# Side-chain requirements for a nanobody against a Caldanaerobacter subterraneus restriction endonuclease

A binder at this site must cover nonpolar side chains on neighbouring helices and loops while accommodating the arginines and acidic residues among them. Burying the former is generally favorable, whereas burying a charge without a partner is costly. The target is a restriction endonuclease from Caldanaerobacter subterraneus, possibly a single domain of it. All structures and outcomes here are model predictions, unverified by experiment.

Target sequence: MTGKEFESFIYDLFERMGYSVRLTPSSRDQGIDLIATKNGLSIGIQAKRYSTKVSNKAIQEAVAGMKYYNLSKVIVITNNYFTKSAIQLAEANEIILWDRTILTEKIRDFYS

Starting nanobody sequence: EVQLVESGGGLVQAGGSLRLSCVASGIDGILLFMAWYRQPPGNERDWVATIVGDWISYADSVKGRFTVSRDNAKNTLYLQMNSLEPEDTATYYCWDFLYDIWGQGTLVTVSS

This is the structural model for those sequences.
């Protein structure tokens, strides 16, 4: 699965959750791949396929993108897990983390 | 223990059809996030298709010729390949994205 295919899936997932979704421009985005809007609230989404645990680097990119797009909420989504240091950095910056467990539950909820 | 086993590969003439199967065992019921990949001789694995419930996405090179389907009662993923071309010659793999598990592969050879 390419990164674009994972992003397409996440796009569909958030539409099923009731969000209006748009892709950010180009592969040179500022750490945010999609923006989902519902009831006037916009959420940034970083949706990247990782073969290993997600490190601080991904969270740092999400924080930078949160500021660039002036977002109050960002979710980092992976088919894997996060390192302890990534979790700590996300908590310090109010970045929401969806690991494999959470992603699996969303799939069960919206794609049965 | 989770295992994926592909079958249905073989030798077929150009223009022919094959149906591949991927049987899953040891998974808690449902094939949630599955993909087909192929590896042509001497090349990298290429993405073919992804299925998540009723959401299905295809590589451009196979659209209109290949169809992915699923039988949850049999824990089986299918790839129907029609209008086969010599360029479709490859070892075909199924992949569980959430568990990060590959099958052993099944060889498809399309002769001209």
């Amino acid at each position: 699965m390419t990164g674009k295919e994972f992003e397409s899936f996440i796009y569909d997932l958030f539409e099923r959750m009731g969000y209006s979704v748009r892709l950010t421009p180009s592969s040179r985005d500022q750490g945010i791949d999609l923006i989902a809007t519902k009831n006037g609230l916009s959420i940034g989404i970083q949706a990247k396929r990782y073969s290993t645990k997600v490190s601080n680097k991904a969270i740092q990119e999400a924080v930078a993108g949160m500021k660039y797009y002036n977002l109050s909420k960002v979710i980092v989504i992976t088919n894997n897990y996060f390192t302890k240091s990534a979790i700590q950095l996300a908590e310090a910056n109010e970045i929401i983390l969806w690991d494999r467990t959470i992603l699996t539950e969303k799939i069960r909820d919206f794609y049965s | 223990e989770v295992q994926l086993v592909e079958s249905g590969g073989g030798l077929v003439q150009a223009g022919g059809s094959l149906r591949l199967s991927c049987v899953a065992s040891g998974i808690d019921g449902i094939l949630l996030f599955m993909a087909w990949y192929r590896q042509p001789p001497g090349n990298e694995r290429d993405w073919v298709a992804t299925i998540v419930g009723d959401w299905i996405s295809y590589a451009d090179s196979v659209k209109g010729r290949f169809t992915v389907s699923r039988d949850n009662a049999k824990n089986t993923l299918y790839l129907q390949m029609n209008s086969l071309e010599p360029e479709d010659t490859a070892t075909y793999y199924c992949w569980d994205f959430l568990y990060d598990i590959w099958g052993q592969g099944t060889l498809v050879t399309v002769s001209s």

Numbering is sequential along each chain and follows no antibody scheme. Initially, binder Phe33 in CDR1 and Val52 and Trp55 in CDR2 converge on target Phe9. In CDR3, binder Phe97 lies against target Phe6 and Arg49, and binder Leu98 against target Leu103, Thr104 and Ile107. Changes always refer to the binder, and the starting design is the first lead.

## Trial 1: W55H + L98W

W55H + L98W comes out behind the starting design in the prediction. Binder Trp55 covers target Ser8, Phe9, Asp12 and Tyr111, while binder Leu98 rests on the helix bearing target Ile107. Histidine offers less nonpolar surface, and tryptophan may be too bulky at 98. The variant cannot be placed reliably, so both explanations are inferences.

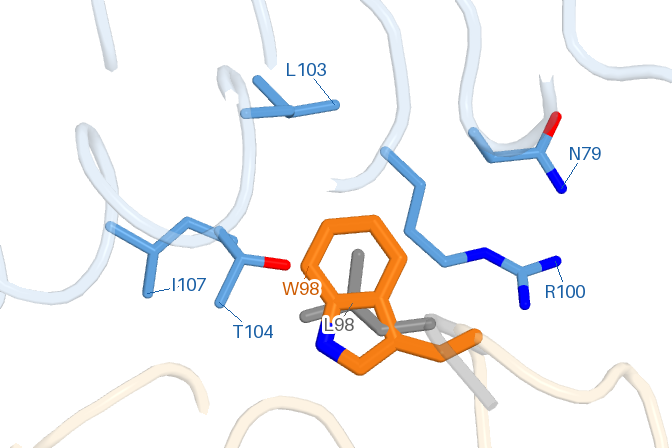
L98W is shown with target Asn79, Arg100, Leu103, Thr104 and Ile107, with the old side chain gray, the new one orange and target residues blue. In every panel, a dashed line is a polar contact in that particular model; the text counts only contacts that most of the models share.

## Trial 2: V52W + W55F

V52W + W55F is a far poorer predicted binder, with no dependable binding geometry. In the current lead, both CDR2 residues touch target Phe9 and Tyr111. Moving the large ring from position 55 to 52 keeps the loop hydrophobic but redistributes its volume, which suggests that shape matters here as well as nonpolar character.

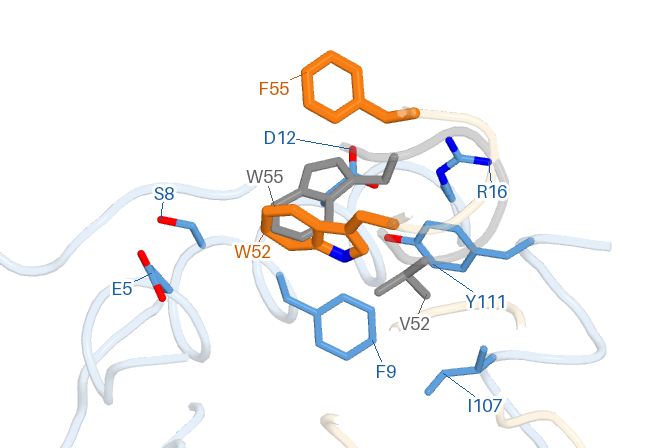
V52W and W55F are shown among target residues including Phe9, Asp12 and Tyr111.

## Trial 3: G53I + L98D

With G53I + L98D, the nanobody is much less likely to bind, by the model, and its orientation is uncertain. Binder Gly53 only grazes target Tyr111, but a branched side chain could crowd or strain CDR2. Aspartate at 98 puts a short, charged group where leucine meets target Leu103 and Ile107. Either change could be responsible.

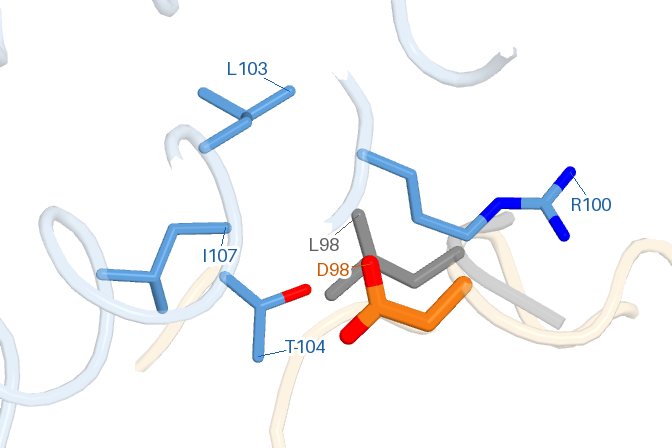
L98D is shown with target Arg100, Leu103, Thr104 and Ile107.

## Trial 4: T50F + D54Q

T50F + D54Q falls far behind in the prediction. In CDR2, binder Thr50 touches target Met1, and binder Asp54 forms a salt bridge with target Arg16. Phenylalanine needs considerably more room than threonine, and neutral glutamine cannot make an ion pair. No trustworthy complex emerges to show which matters more.

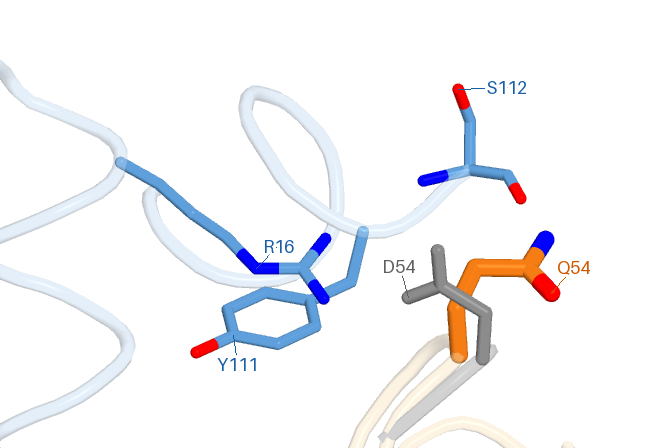
D54Q is shown with target Arg16, Tyr111 and Ser112.

## Trial 5: I30K + L31G

I30K + L31G comes out ahead in the prediction and becomes the current lead. Neither CDR1 position touches the target consistently, before or after, so the contacts do not explain the gain. Replacing two hydrophobic side chains with a charged residue and a flexible one may help indirectly, through the conformation of the loop.

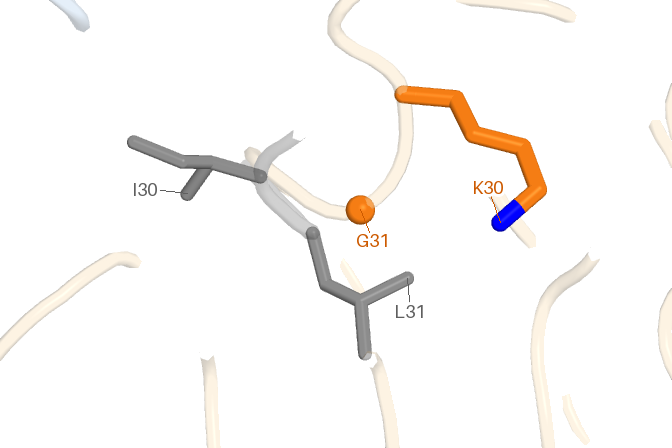
I30K and L31G are shown, with no target residue near enough to draw.

## Trial 6: F33Q + F97M

F33Q + F97M gives a much poorer predicted binder than the current lead. Binder Phe33 contacts target Met1 and Phe9, and binder Phe97 contacts target Met1, Phe6, Arg49 and Asn79. Polar glutamine and flexible methionine probably cannot replace two flat rings against this partly aromatic surface, although the variant's own contacts remain unresolved.

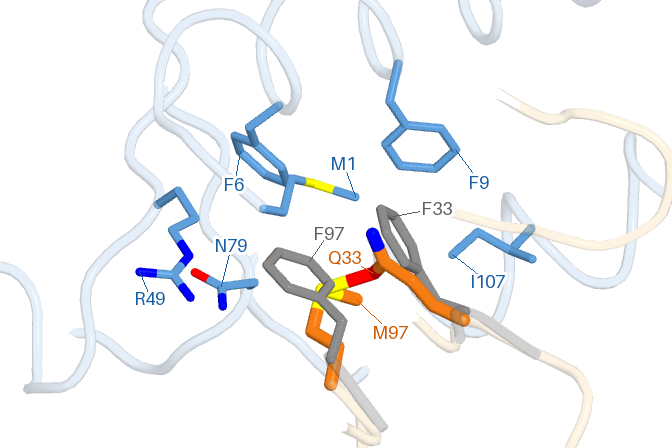
F33Q and F97M are shown with target Met1, Phe6, Phe9, Arg49, Asn79 and Ile107.

## Trial 7: G53E + Y99W

The model rates G53E + Y99W far less likely to bind and finds no settled position for it. Binder Gly53 and Tyr99, the latter in CDR3, make only marginal contact with target Tyr111 and Arg100, respectively. Both changes add bulk. Together with trial 3, this hints that position 53 needs glycine's small size or backbone freedom.

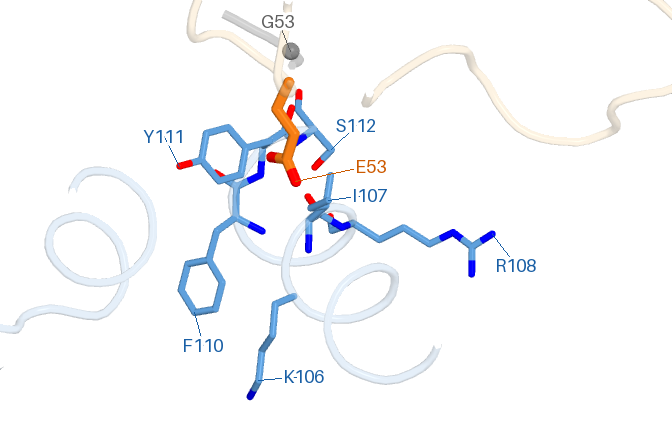
G53E is shown among target residues including Ile107, Arg108 and Tyr111.

## Trial 8: F33L + D54N

F33L + D54N ends up well behind the current lead in the prediction, without a reliable docked structure. Leucine keeps position 33 nonpolar but removes the ring facing target Met1 and Phe9. Asparagine keeps the shape of binder Asp54 but removes the charge paired with target Arg16. At least one of these conservative changes appears costly.

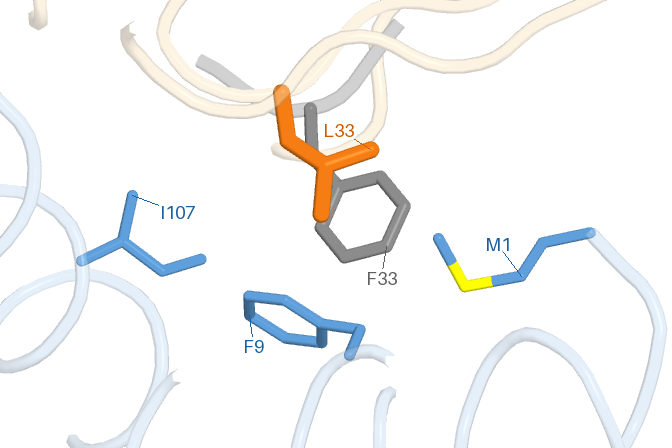
F33L is shown with target Met1, Phe9 and Ile107.

## Trial 9: G29E + L32D

G29E + L32D is a far poorer predicted binder. In CDR1, Gly29 brushes target Arg108, and Leu32 lies against target Ile107 and Arg108. Acidic residues might be expected to complement the arginine, but no convincing complex forms in the model. Aspartate may be a poor neighbour for Ile107, or the loop may need its glycine.

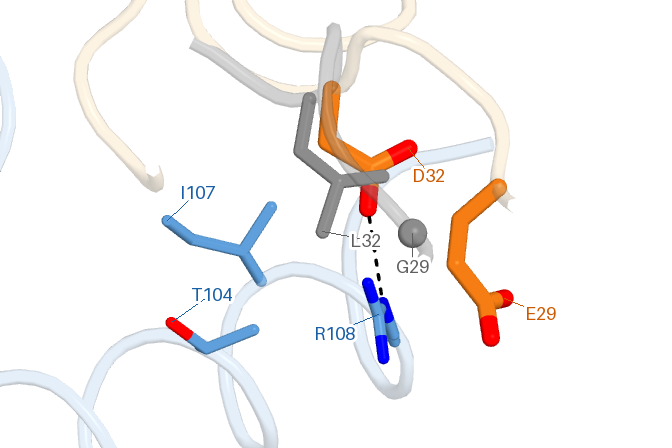
G29E and L32D are shown with target Thr104, Ile107 and Arg108.

## Trial 10: L32P + L98E

L32P + L98E comes out about level in the prediction, and the current lead is retained. Binder Pro32 keeps the contact with target Ile107 but not Arg108. Binder Glu98 gives up leucine's contacts with target Leu103 and Ile107, instead touching Thr104 and forming a salt bridge with Arg108.

The backbone hydrogen bond to target Arg100 passes from binder position 98 to Phe97, which loses target Met1, Phe6 and Arg49. Binder Phe33 gains target Ile107, and binder Trp55 gains target Met1. Gains and losses seem to cancel. Glutamate's extra length may allow an ion pair that aspartate could not make in trial 3.

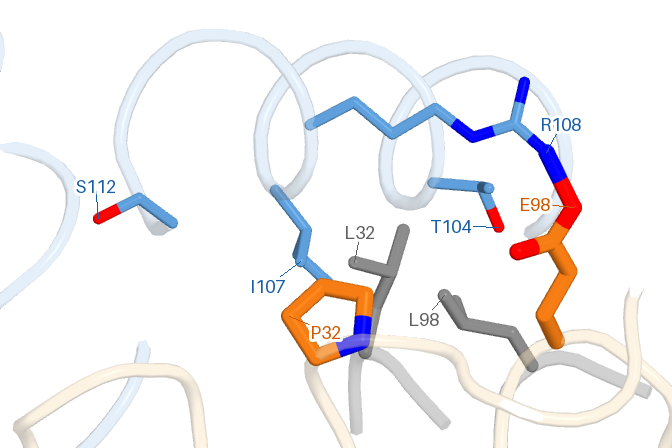
L32P and L98E are shown with target Thr104, Ile107, Arg108 and Ser112.

## Trial 11: F33L + V52R

By the model, F33L + V52R is much less likely to bind, and its placement is indeterminate. Binder Val52 sits among target Phe9, Ile107 and Tyr111, a nonpolar setting that probably suits a long, charged arginine poorly. Binder position 33 again loses its ring beside target Phe9, so the penalty cannot be assigned to arginine alone.

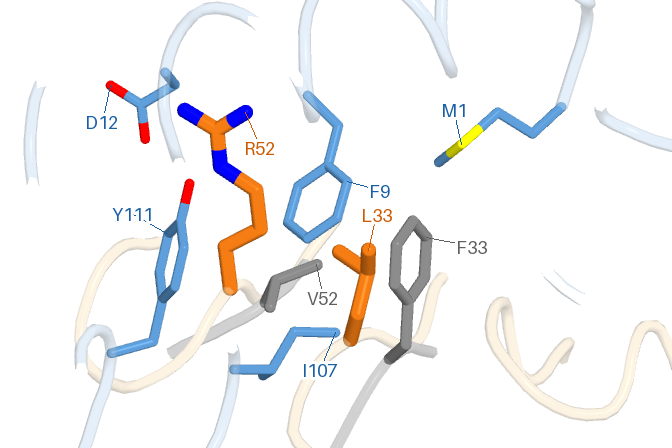
F33L and V52R are shown with target Met1, Phe9, Asp12, Ile107 and Tyr111.

## Trial 12: W95T + F97Y

W95T + F97Y is a better predicted binder, and both CDR3 changes are carried forward. Binder Trp95 only skims target Arg49, and Thr95 has no persistent contact. Binder Tyr97 keeps a ring against target Phe6 and Arg49 and adds a backbone hydrogen bond to Arg49, while losing Met1 and Asn79.

Binder Phe33 trades target Met1 for Phe6. Binder Leu98 loses target Leu103 but gains contact and a backbone hydrogen bond with Asn79. The binder's framework Tyr37 loses its hydrogen bond to the target Met1 backbone. Removing the bulky tryptophan may let CDR3 settle differently, though this trial does not separate the two changes.

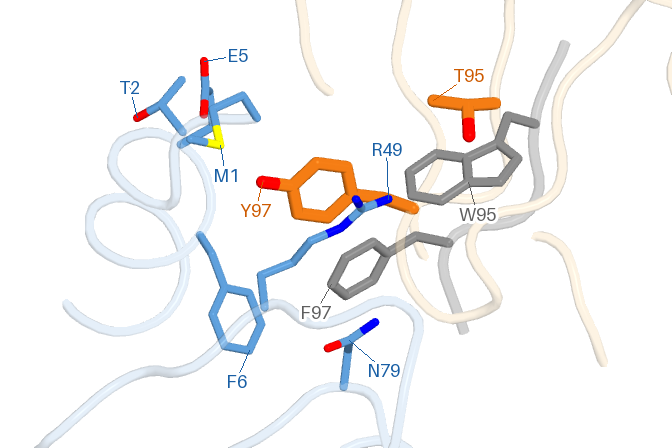
W95T and F97Y are shown among target residues including Met1, Phe6, Arg49 and Asn79.

## Trial 13: V52F + D100K

V52F + D100K trails the current lead by a wide margin in the prediction, with no well-defined complex. Phenylalanine may overfill the space that binder Val52 occupies among target Phe9, Ile107 and Tyr111. In CDR3, binder Asp100 forms a salt bridge with target Arg49, so lysine would replace attraction with likely repulsion.

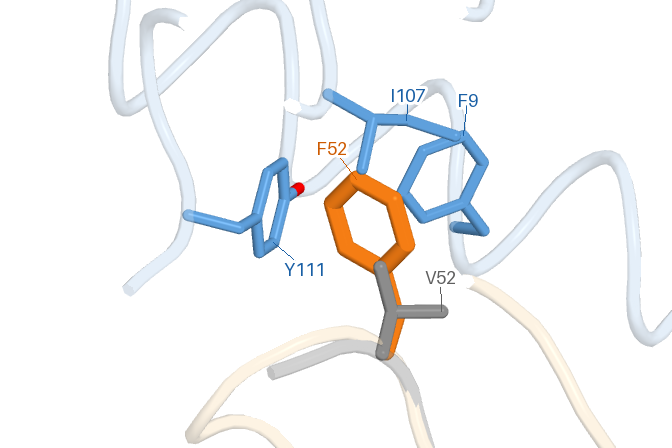
V52F is shown with target Phe9, Ile107 and Tyr111.

## Trial 14: S57T + Y97F

S57T + Y97F is more likely to bind, by the model, and becomes the current lead. Position 57 in CDR2 has no lasting target contact as either residue. The restored binder Phe97 keeps target Phe6, Arg49 and the backbone hydrogen bond, and adds Thr2. Binder Phe33 gains target Ile107, while binder Tyr37 touches target Thr2 and hydrogen-bonds to Glu5.

The tyrosine hydroxyl is therefore dispensable in this background. That points toward W95T as the useful change in trial 12, without proving it.

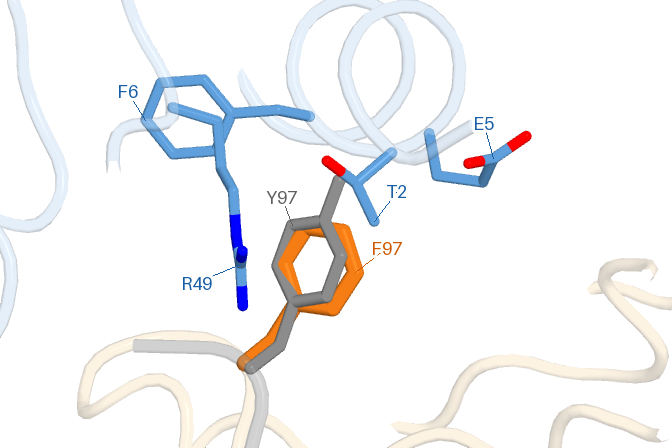
Y97F is shown with target Thr2, Glu5, Phe6 and Arg49.

## Trial 15: D54T + Y99D

D54T + Y99D comes out far behind in the prediction. Binder Thr54 makes only glancing contact with target Arg16, ending that salt bridge. Binder Asp99 forms a new one with target Arg100, which tyrosine previously lay against, and binder Phe97 loses its backbone hydrogen bond to target Arg49. The new ion pair apparently does not compensate for these losses.

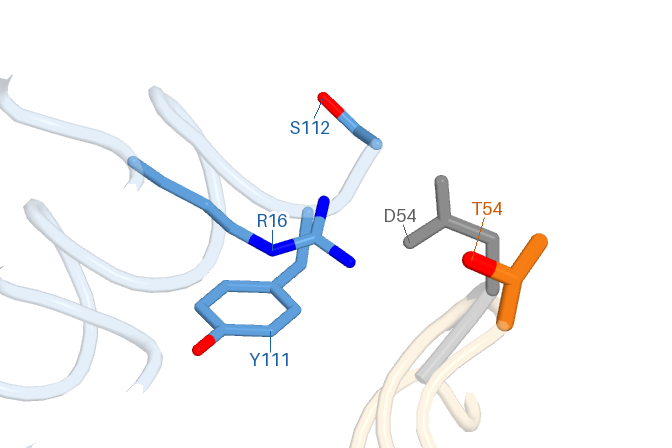
D54T is shown with target Arg16, Tyr111 and Ser112.

## Trial 16: L98D + Y99K

L98D + Y99K yields a much poorer predicted binder that the model cannot position with certainty. Binder Leu98 contacts target Asn79, Leu103 and Ile107, and makes backbone hydrogen bonds with Asn79 and Arg100. Aspartate would forfeit nonpolar contact, while lysine in place of binder Tyr99 would bring a like charge toward target Arg100.

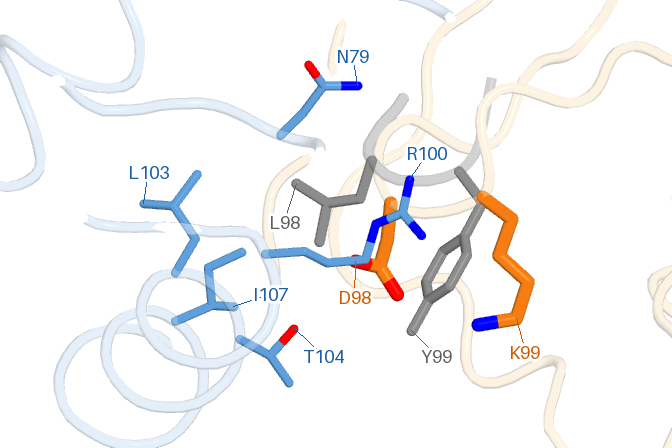
L98D and Y99K are shown with target Asn79, Arg100, Leu103, Thr104 and Ile107.

## Trial 17: L98R + Y99T

L98R + Y99T is far less likely to bind, by the model, and adopts a different orientation. Binder Arg98 leaves leucine's site to contact target Phe9 and Tyr111, forming a salt bridge with Asp12 and a backbone hydrogen bond with Arg16. Binder Thr99 loses target Arg100. Arginine may be unwelcome near the target's Arg100 and Arg108, and its new contacts accompany a weaker predicted arrangement overall.

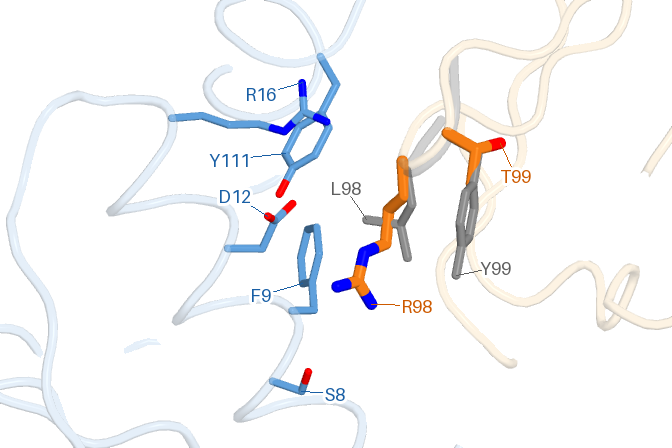
L98R and Y99T are shown with target Ser8, Phe9, Asp12, Arg16 and Tyr111.

## The resulting design and what the target favors

The design from trial 14 is the best overall, a far better predicted binder than the start, with a confidently modelled interface. It carries I30K + L31G + S57T + W95T.

Final nanobody sequence: EVQLVESGGGLVQAGGSLRLSCVASGIDGKGLFMAWYRQPPGNERDWVATIVGDWITYADSVKGRFTVSRDNAKNTLYLQMNSLEPEDTATYYCTDFLYDIWGQGTLVTVSS

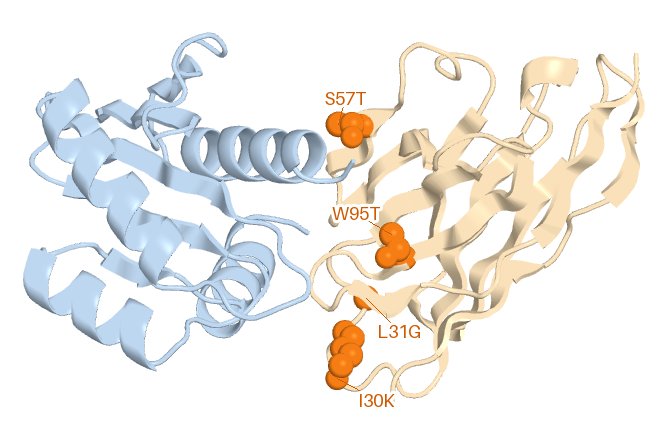
The final complex is shown with the target pale blue, the binder pale orange and side chains that differ from the start as orange spheres.

None of the four retained substitutions contacts the target steadily, so their benefit is probably indirect. Because changes came in pairs, individual preferences remain inferences.

The predictions favor a nonpolar core over target Phe6, Phe9, Ile107 and Tyr111. The binder supplies phenylalanine at 33, a compact valine at 52, a broad tryptophan at 55 and an aromatic ring at 97. Leucines at 32 and 98 adjoin target Ile107, although proline and glutamate are tolerated there together. Around this core, the model favors binder Asp54 and Asp100 paired with target Arg16 and Arg49, and binder Tyr99 against target Arg100. CDR3 backbone hydrogen bonds, binder Gly29's backbone bond to target Arg108, and framework Tyr37 and Trp47 beside target Glu5 complete the interface.

The predictions argue against enlarging binder positions 52 or 53, shrinking the ring at 55, removing the rings at 33 or 97, neutralizing Asp54, placing aspartate at 32 or 98, and introducing positive charge at 98 to 100. A new salt bridge does not by itself make a better predicted binder when it comes at the cost of these contacts.